Engineer: Which surface of the target does the binder cover? The target is from the isomaltosyltransferase CtsY of Sporosarcina globispora, and the binder is an antibody Fv.

Target sequence: VEYEAEFGVQSGVSTNTNHAGYTGTGFVDGFETLGDNVAFDVSVKAAGTYTMKVRYSSGAGNGSRAIYVNNTKVTDLALPQTTSWDTWGTATFSVSLSTGLNTVKVSYDGTSSLGINFDNIAIV

Starting design: VH: EVQLVESGGGLVQPGRSLRLSCAASGFTFDDYAIHWVRLAPGKGLEWVSGISMDSGSIGYADSVKGRFTISRDNAKNSLYLQMNSLRAEDTALYYCAKDRHYQKESYAFDVWGQGTTVTVSS VL: QSVVTQPPSASGSLGQSVTISCTGTSSDVGGYQFVSWYQQHPGKAPKLMINYVSKRPSGVPDRFSGSKSGNTASLTVSGLQAEDEADYYCSSWAGSNLVFGGGTKLTVL

Predicted starting complex, target first:
């Protein structure tokens, strides 16, 4: 299931379209201030380990974003440099989710780096 | 202290050239996009040109395309504007301005220099 | 090139609110969230007051706020003070270039 970043709950960030190749109606940028984030309500039928995929662009270098599940930080996800801002990568990691509703955040916190363009997440 | 200091302005005749420089200090220059913006009497602020951190993305206002060339030297923390075929309408106070966003475009300028004056007159 | 329109002047009394408009098209103000506002006092460089339509940089008083509806961005200055008397410029990305509005002279009565 894919969750488009522009339809998540945005805090301190914005949806833009000035680079090509995004899915949906845009991508999210503007991660400038600690705590800027996009949050998603992710519902799963059973507690367990899921694969989270983050589609992003990082044209200036190797970036990172913090991932929170239910307000607990679970990782600093590496977002390797893409060949351009019009080229998109996918970063994956394993995430533990509870039965039913989980709040998943992609956040710029004190361990995050670089500006990135954030397109979507997928939970598999 | 974060600073941008422009230089190279002056009085020149139409059709001649000038090269503007902007010296940066107090921040990591090669982490930010930098732009030229001019203030003309009666016209207000006008964006002239911008250049990304690695010079891989460059833009010009239509009014200066083909006549002006922006460049940067990250080793010298310097931005340049080569202005050829100058016209009376290029008369303005020229600022360099720093994009506020670390290593990404946001087109919002948080640090400006004092400007350098270019006067194009017979 | 894109044109963004501001009223040439605006005024308000001490302690009141004033709103300055910035009208473009769907190819600039309406099409991107790269909308900023600058304050410029005579003889000084512009100061960034608002970026990303409504974000306020550190050090800018919270009586300055920005918003956008359709193709029009707005800067609202509440609780007007004498030092707010200045020129105000909006800017917007326009796809291949940045455009500034013509500026608004704000007078505090």
């Amino acid at each position: 299931v894919e969750y488009e970043a522009e339809f998540g709950v945005q805090s301190g960030v914005s949806t833009n379209t000035n680079h090509a190749g995004y899915t949906g109606t845009g991508f999210v940028d503007g991660f400038e201030t600690l705590g800027d984030n996009v949050a998603f309500d992710v519902s799963v039928k059973a507690a367990g380990t899921y694969t989270m995929k983050v589609r992003y662009s990082s044209g200036a270098g190797n970036g990172s974003r913090a991932i929170y599940v239910n307000n607990t930080k679970v990782t600093d996800l590496a977002l390797p440099q893409t060949t351009s801002w019009d080229t998109w990568g996918t970063a994956t990691f394993s995430v533990s989710l509870s039965t039913g509703l989980n709040t998943v955040k992609v956040s710029y916190d004190g361990t995050s780096s670089l500006g990135i363009n954030f397109d979507n997440i997928a939970i598999v | 202290e974060v600073q941008l200091v422009e230089s190279g302005g002056g009085l020149v005749q139409p059709g001649r050239s000038l090269r503007l420089s902007c010296a940066a200090s107090g921040f990591t220059f090669d982490d930010y996009a930098i732009h030229w913006v001019r203030l003309a009497p009666g016209k207000g602020l006008e964006w002239v040109s911008g250049i990304s951190m690695d010079s891989g993305s460059i833009g010009y206002a239509d009014s200066v395309k083909g006549r002006f060339t922006i460049s940067r030297d990250n080793a010298k923390n310097s931005l340049y504007l080569q202005m050829n075929s100058l016209r009376a309408e290029d008369t303005a106070l020229y600022y360099c301005a720093k994009d506020r966003h670390y290593q990404k475009e946001s087109y919002a300028f948080d640090v400006w220099g004092q400007g350098t004056t270019v006067t194009v007159s017979s | 090139q894109s044109v963004v329109t501001q009223p040439p002047s605006a005024s308000g009394s001490l302690g009141q609110s004033v709103t300055i408009s910035c009208t473009g098209t769907s190819s600039d103000v309406g099409g991107y969230q790269f909308v900023s506002w600058y304050q410029q006092h005579p003889g000084k460089a512009p100061k960034l007051m608002i970026n990303y339509v409504s974000k306020r940089p550190s050090g800018v008083p919270d009586r300055f706020s920005g918003s956008k509806s359709g193709n029009t961005a707005s800067l609202t200055v509440s609780g007007l003070q004498a030092e707010d008397e200045a020129d105000y410029y909006c800017s917007s990305w326009a796809g291949s270039n940045l455009v500034f509005g013509g500026g608004t002279k704000l007078t505090v009565l």

Analyst: It covers a largely polar patch of strands and loops, including the target's Ser14, Asn16 and Asn18 and the acidic Asp29, Glu32 and Asp36. Target Ala60, Trp85 and Leu114 add nonpolar surface. All structures and outcomes here are computed, and none is measured. Numbering runs sequentially along each chain, with no antibody scheme.

Engineer: Should light-chain Trp93→His bind worse than the starting design?

Analyst: Yes, it is predicted to bind worse. Either ring at this CDR-L3 position only grazes target Asn18, so the local contacts don't explain the drop. Elsewhere, heavy-chain Gln103 loses its packing on target Leu114, and light-chain Tyr52 comes off target Ser14. The starting design remains the current lead.

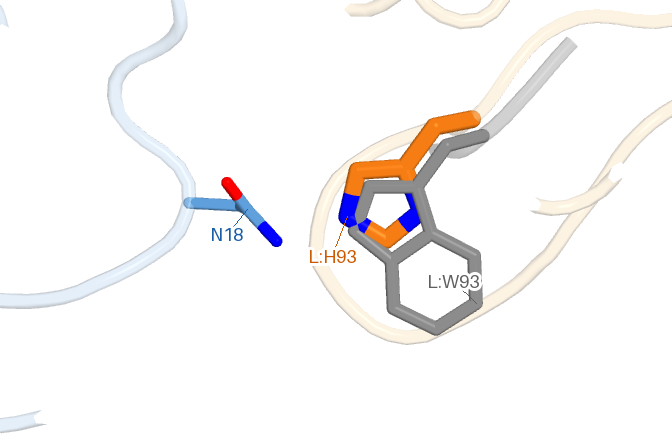
Light-chain Trp93→His beside target Asn18, with the old side chain gray, the new one orange and the target blue. The close-ups each come from a single predicted structure, whose polar contacts are dashed; the text counts only contacts that most of the models share.

Engineer: Suppose someone swaps in heavy-chain Lys104→Asn. Is that an upgrade?

Analyst: No, it is a large predicted downgrade, so lysine stays. From CDR-H3, it forms a salt bridge with target Asp29, hydrogen-bonds to Asn117 and lies against Asp29, Trp85, Gly115 and Ile116. The variant has no reliable bound structure. Asparagine is shorter and neutral, so it probably supplies neither the reach nor the charge this site favors.

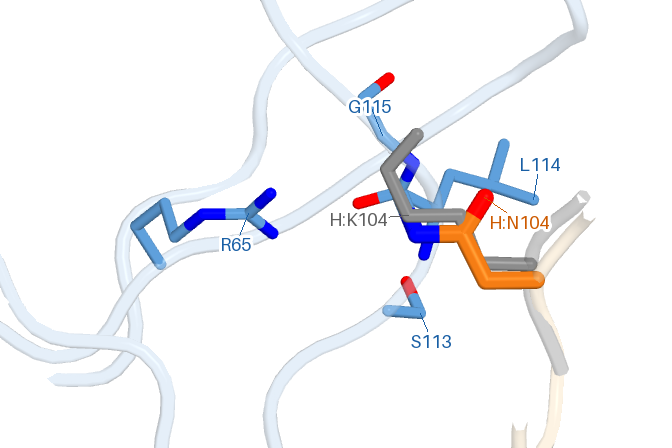
Heavy-chain Lys104→Asn, with the old binder overlaid on the new pose and target Arg65, Ser113, Leu114 and Gly115 drawn.

Engineer: After light-chain Trp93→Tyr, does binding go down?

Analyst: No, predicted binding goes up. Tyrosine rests against target Asn18, which tryptophan hardly touches. Since histidine also makes little contact, the benefit seems to come from tyrosine's particular shape, beyond simply being smaller than tryptophan. This variant becomes the current lead.

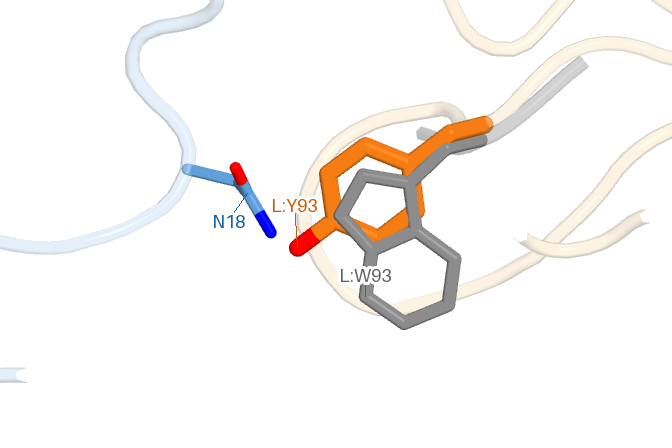
Light-chain Trp93→Tyr beside target Asn18.

Engineer: Can I order heavy-chain Gln103→His/Glu105→Gln without worrying about losing binding?

Analyst: No, binding is expected to drop sharply. In the current lead's CDR-H3, Gln103 lies against target Ala60 and Leu114, while Glu105 hydrogen-bonds to target Asn18 and His19 and leans on His19. Glu105 also sits near the like charge of target Asp29, so neutralizing it might look helpful, yet the variant cannot be placed with confidence. This trial cannot separate the two substitutions, and neither is kept.

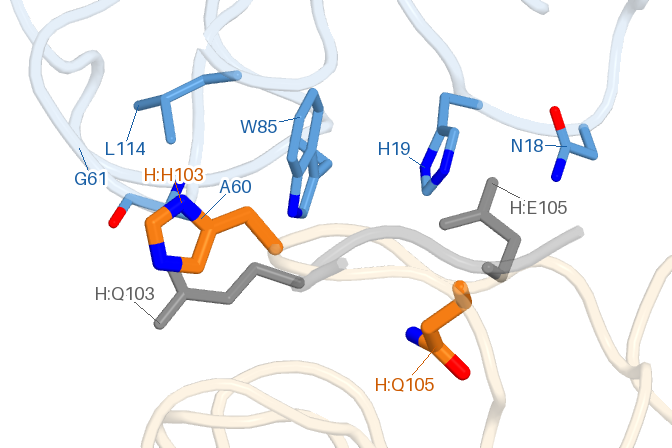
Heavy-chain Gln103→His/Glu105→Gln with target Asn18, His19, Ala60, Gly61, Trp85 and Leu114.

Engineer: Does light-chain Tyr32→Trp make the binder less effective?

Analyst: Yes, far less effective in the prediction. Tyr32, in CDR-L1, sits against target Asn18, and with tryptophan no dependable binding arrangement emerges. The larger ring may not fit there, although no trustworthy contacts confirm that. Tyrosine stays.

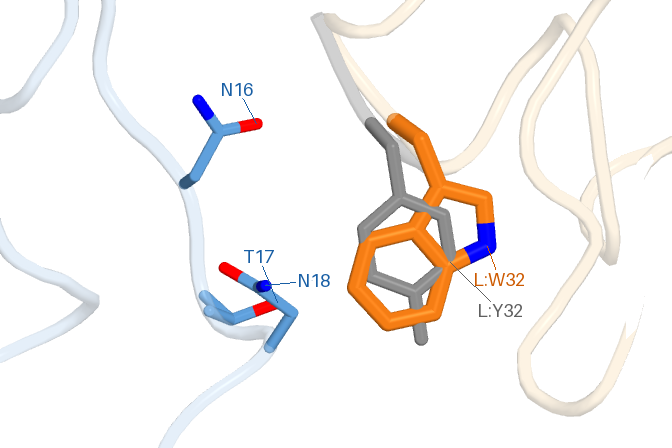
Light-chain Tyr32→Trp with target Asn16, Thr17 and Asn18.

Engineer: Should heavy-chain Gln103→Lys/light-chain Tyr52→Ala bind worse than the current lead?

Analyst: Yes, predicted binding is far worse, and both are set aside. Heavy-chain Gln103 touches target Ala60 and Leu114, while light-chain Tyr52, in CDR-L2, spreads across target Ser14, Asp29, Gly30 and Glu32. The variant's position on the target is uncertain. Trimming that broad ring to a methyl group could plausibly be costly, but the lysine may contribute too.

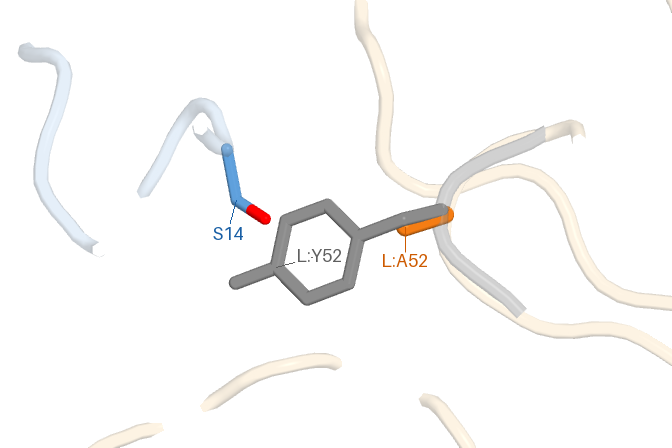
Light-chain Tyr52→Ala, with the old binder overlaid on the new pose and target Ser14 drawn.

Engineer: Would swapping in heavy-chain Met53→Trp/Gln103→Arg be an upgrade?

Analyst: Yes, a predicted upgrade. In CDR-H2, Met53 has no consistent target contact, whereas Trp53 meets target Trp85. In CDR-H3, Arg103 keeps the contact with target Ala60, gives up Leu114 and adds a backbone hydrogen bond to Trp85. Elsewhere, light-chain Lys55 gains packing on target Gly12, and heavy-chain His101 loses it on target Glu32. Both the aromatic contact and the new bond could help, so neither substitution gets sole credit. The pair joins light-chain Tyr93 in the current lead.

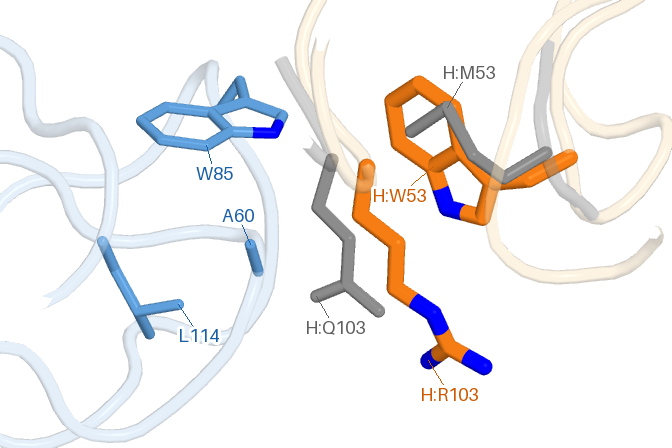
Heavy-chain Met53→Trp/Gln103→Arg with target Ala60, Trp85 and Leu114.

Engineer: Does binding fall after light-chain Phe34→Glu?

Analyst: No, predicted binding stays about level. This CDR-L1 phenylalanine lies against target Asn16 and Asn18. Glutamate hydrogen-bonds to both instead, but brings a negative charge near target Asp29. Light-chain Tyr32 gains contact with target Thr17, and light-chain Gln33 and Tyr52 bond to the target backbone at Thr15 and Ser14, respectively.

Meanwhile, the heavy chain loses Trp53's packing on target Trp85, Lys104's packing on target Gly115 and Glu105's hydrogen bond to target Asn18. Gains and costs appear to cancel, and the current lead is unchanged.

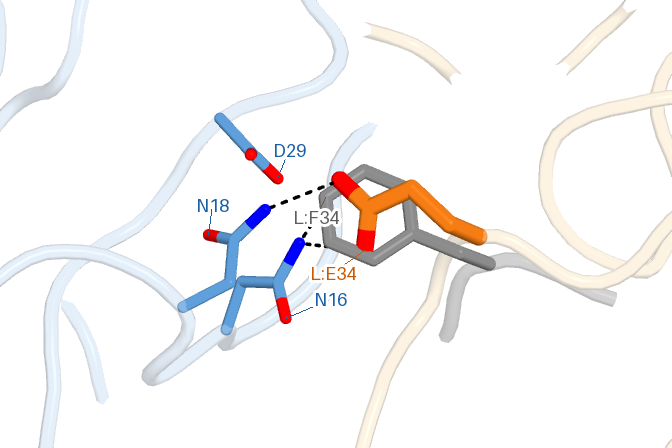
Light-chain Phe34→Glu with target Asn16, Asn18 and Asp29.

Engineer: Can I order light-chain Phe34→Ser without risking binding?

Analyst: No, a steep loss is predicted, with no convincing bound arrangement. Serine is probably too short to replace either phenylalanine's packing or glutamate's hydrogen bonds at target Asn16 and Asn18. It is not carried forward.

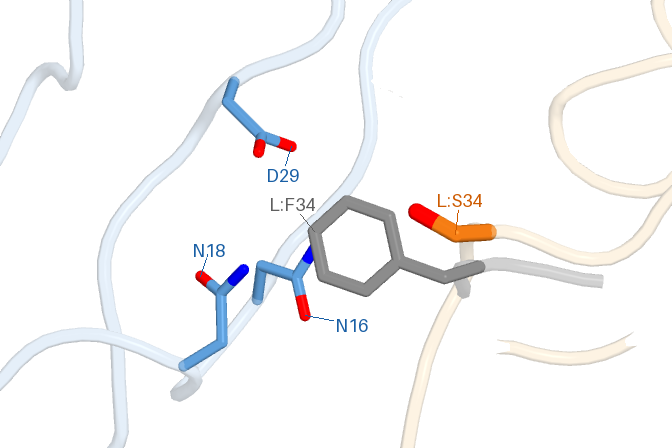
Light-chain Phe34→Ser with target Asn16, Asn18 and Asp29.

Engineer: Does light-chain Lys55→Met render the binder less effective?

Analyst: Yes, it is computed to be much less effective. This CDR-L2 lysine forms salt bridges with target Glu32 and Asp36, hydrogen-bonds to the backbone of Gly12 and Gly30, and touches Gly12. The variant cannot be positioned reliably. Methionine has a similar length but no charge or side-chain hydrogen-bond donor, which suggests that the charged tip is what matters. Lysine stays.

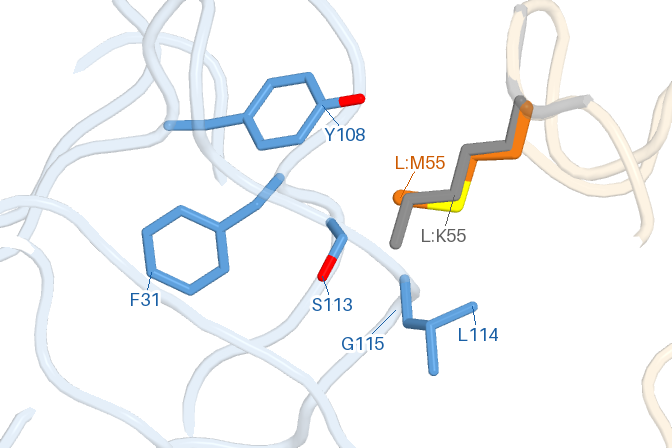
Light-chain Lys55→Met, with the old binder overlaid on the new pose and target Phe31, Tyr108, Ser113, Leu114 and Gly115 drawn.

Engineer: Should light-chain Phe34→Tyr bind worse than the current lead?

Analyst: No, it is predicted to bind better. Tyrosine keeps the ring against target Asn16 and Asn18, extends that packing to Asp29 and hydrogen-bonds to each. Light-chain Tyr52 also gains bonds to the target backbone at Ser14 and Asp29, while losing its packing on Glu32. The new tyrosine seems to combine phenylalanine's surface with polar bonding like glutamate's, without the charge repulsion. It enters the current lead.

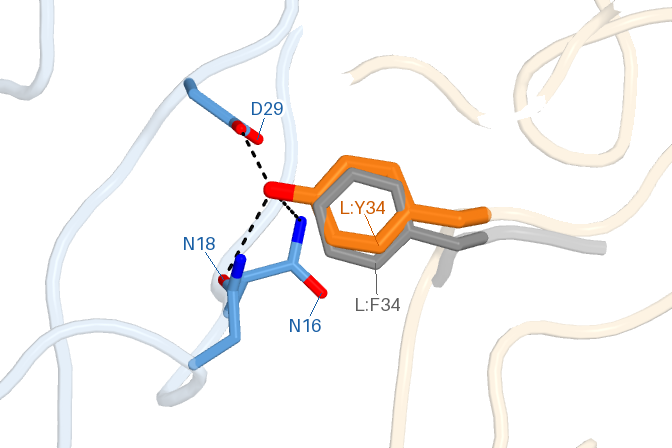
Light-chain Phe34→Tyr with target Asn16, Asn18 and Asp29.

Engineer: Suppose heavy-chain Tyr102→Thr goes in. Is that an upgrade?

Analyst: No, a predicted downgrade. This CDR-H3 tyrosine covers target Ala60 and Leu114, whereas threonine only brushes Ala60. Heavy-chain His101 gains packing and a hydrogen bond with target Glu32, but these apparently do not repay the lost nonpolar contact. Tyrosine is retained.

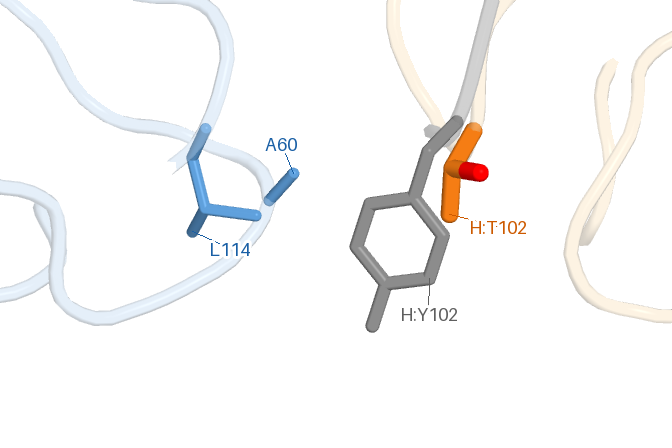
Heavy-chain Tyr102→Thr with target Ala60 and Leu114.

Engineer: After light-chain Gln33→Arg, does binding go down?

Analyst: Yes, predicted binding goes down, so glutamine stays. At this CDR-L1 position, arginine preserves the packing on target Ser14 and Asn16 and the backbone hydrogen bond to Asn16, and even adds a bond to Ser14. However, light-chain Asn51 loses its hydrogen bond to target Glu32. That may contribute, but the contacts offer no clear explanation.

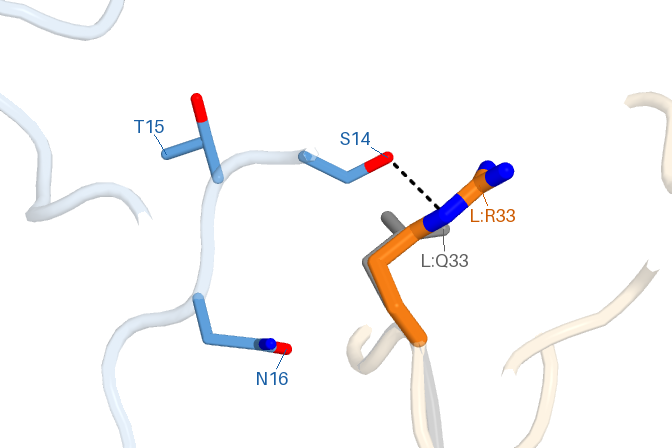
Light-chain Gln33→Arg with target Ser14, Thr15 and Asn16.

Engineer: Can I order light-chain Asn51→Arg and expect binding to hold?

Analyst: No, binding is expected to drop. This framework position trades a hydrogen bond to target Glu32 for a salt bridge. But heavy-chain Glu105 loses its hydrogen bonds to target Asn18 and His19, along with its packing on His19. Accommodating the longer side chain may shift the interface at a cost greater than the gain. Asparagine stays.

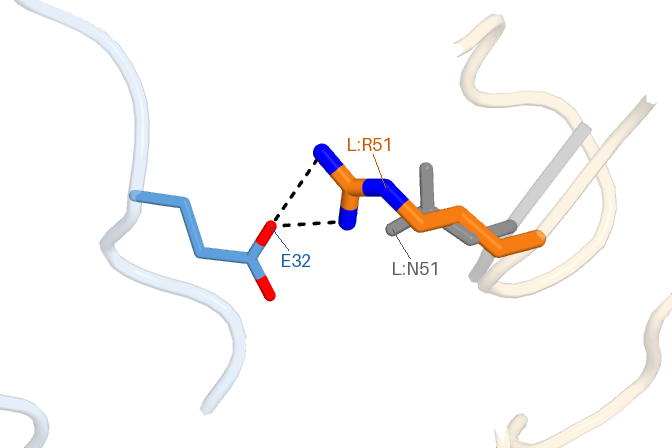
Light-chain Asn51→Arg beside target Glu32.

Engineer: Which design ranks best overall?

Analyst: The one combining heavy-chain Met53→Trp/Gln103→Arg with light-chain Phe34→Tyr/Trp93→Tyr. It is predicted to bind far better than the start, and its interface is modelled with confidence.

Final design: VH: EVQLVESGGGLVQPGRSLRLSCAASGFTFDDYAIHWVRLAPGKGLEWVSGISWDSGSIGYADSVKGRFTISRDNAKNSLYLQMNSLRAEDTALYYCAKDRHYRKESYAFDVWGQGTTVTVSS VL: QSVVTQPPSASGSLGQSVTISCTGTSSDVGGYQYVSWYQQHPGKAPKLMINYVSKRPSGVPDRFSGSKSGNTASLTVSGLQAEDEADYYCSSYAGSNLVFGGGTKLTVL

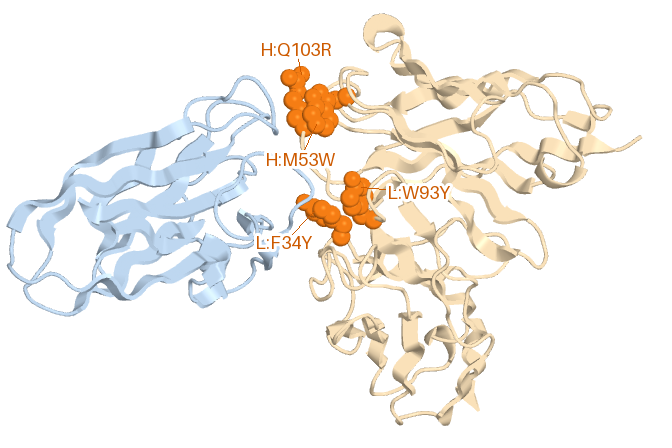
The whole final complex, with the target pale blue, the binder pale orange and the side chains that differ from the start as orange spheres.

Engineer: What does this target want from a binder?

Analyst: The predictions favor long, positive side chains at its acidic residues: heavy-chain Lys104 at target Asp29, and light-chain Lys55 at target Glu32 and Asp36. Heavy-chain Arg100 also pairs with target Glu32, though no trial tests it.

They also favor well-fitted aromatic rings. Light-chain Tyr32, Tyr34 and Tyr93 gather around target Asn18, with Tyr34 adding hydrogen bonds, and heavy-chain Tyr102 covers target Ala60 and Leu114. Heavy-chain Trp53 and Arg103 are favored as a pair at target Trp85. Light-chain Tyr52 and heavy-chain Glu105 look worth keeping, although neither is changed alone.

The predictions argue against neutralizing either lysine, putting short side chains at light-chain 34 or heavy-chain 102, or enlarging light-chain Tyr32. Extra positive charge is no general remedy either: light-chain 33 and 51 fare better with their neutral amides than with arginine, whose local gains come with lost contacts elsewhere.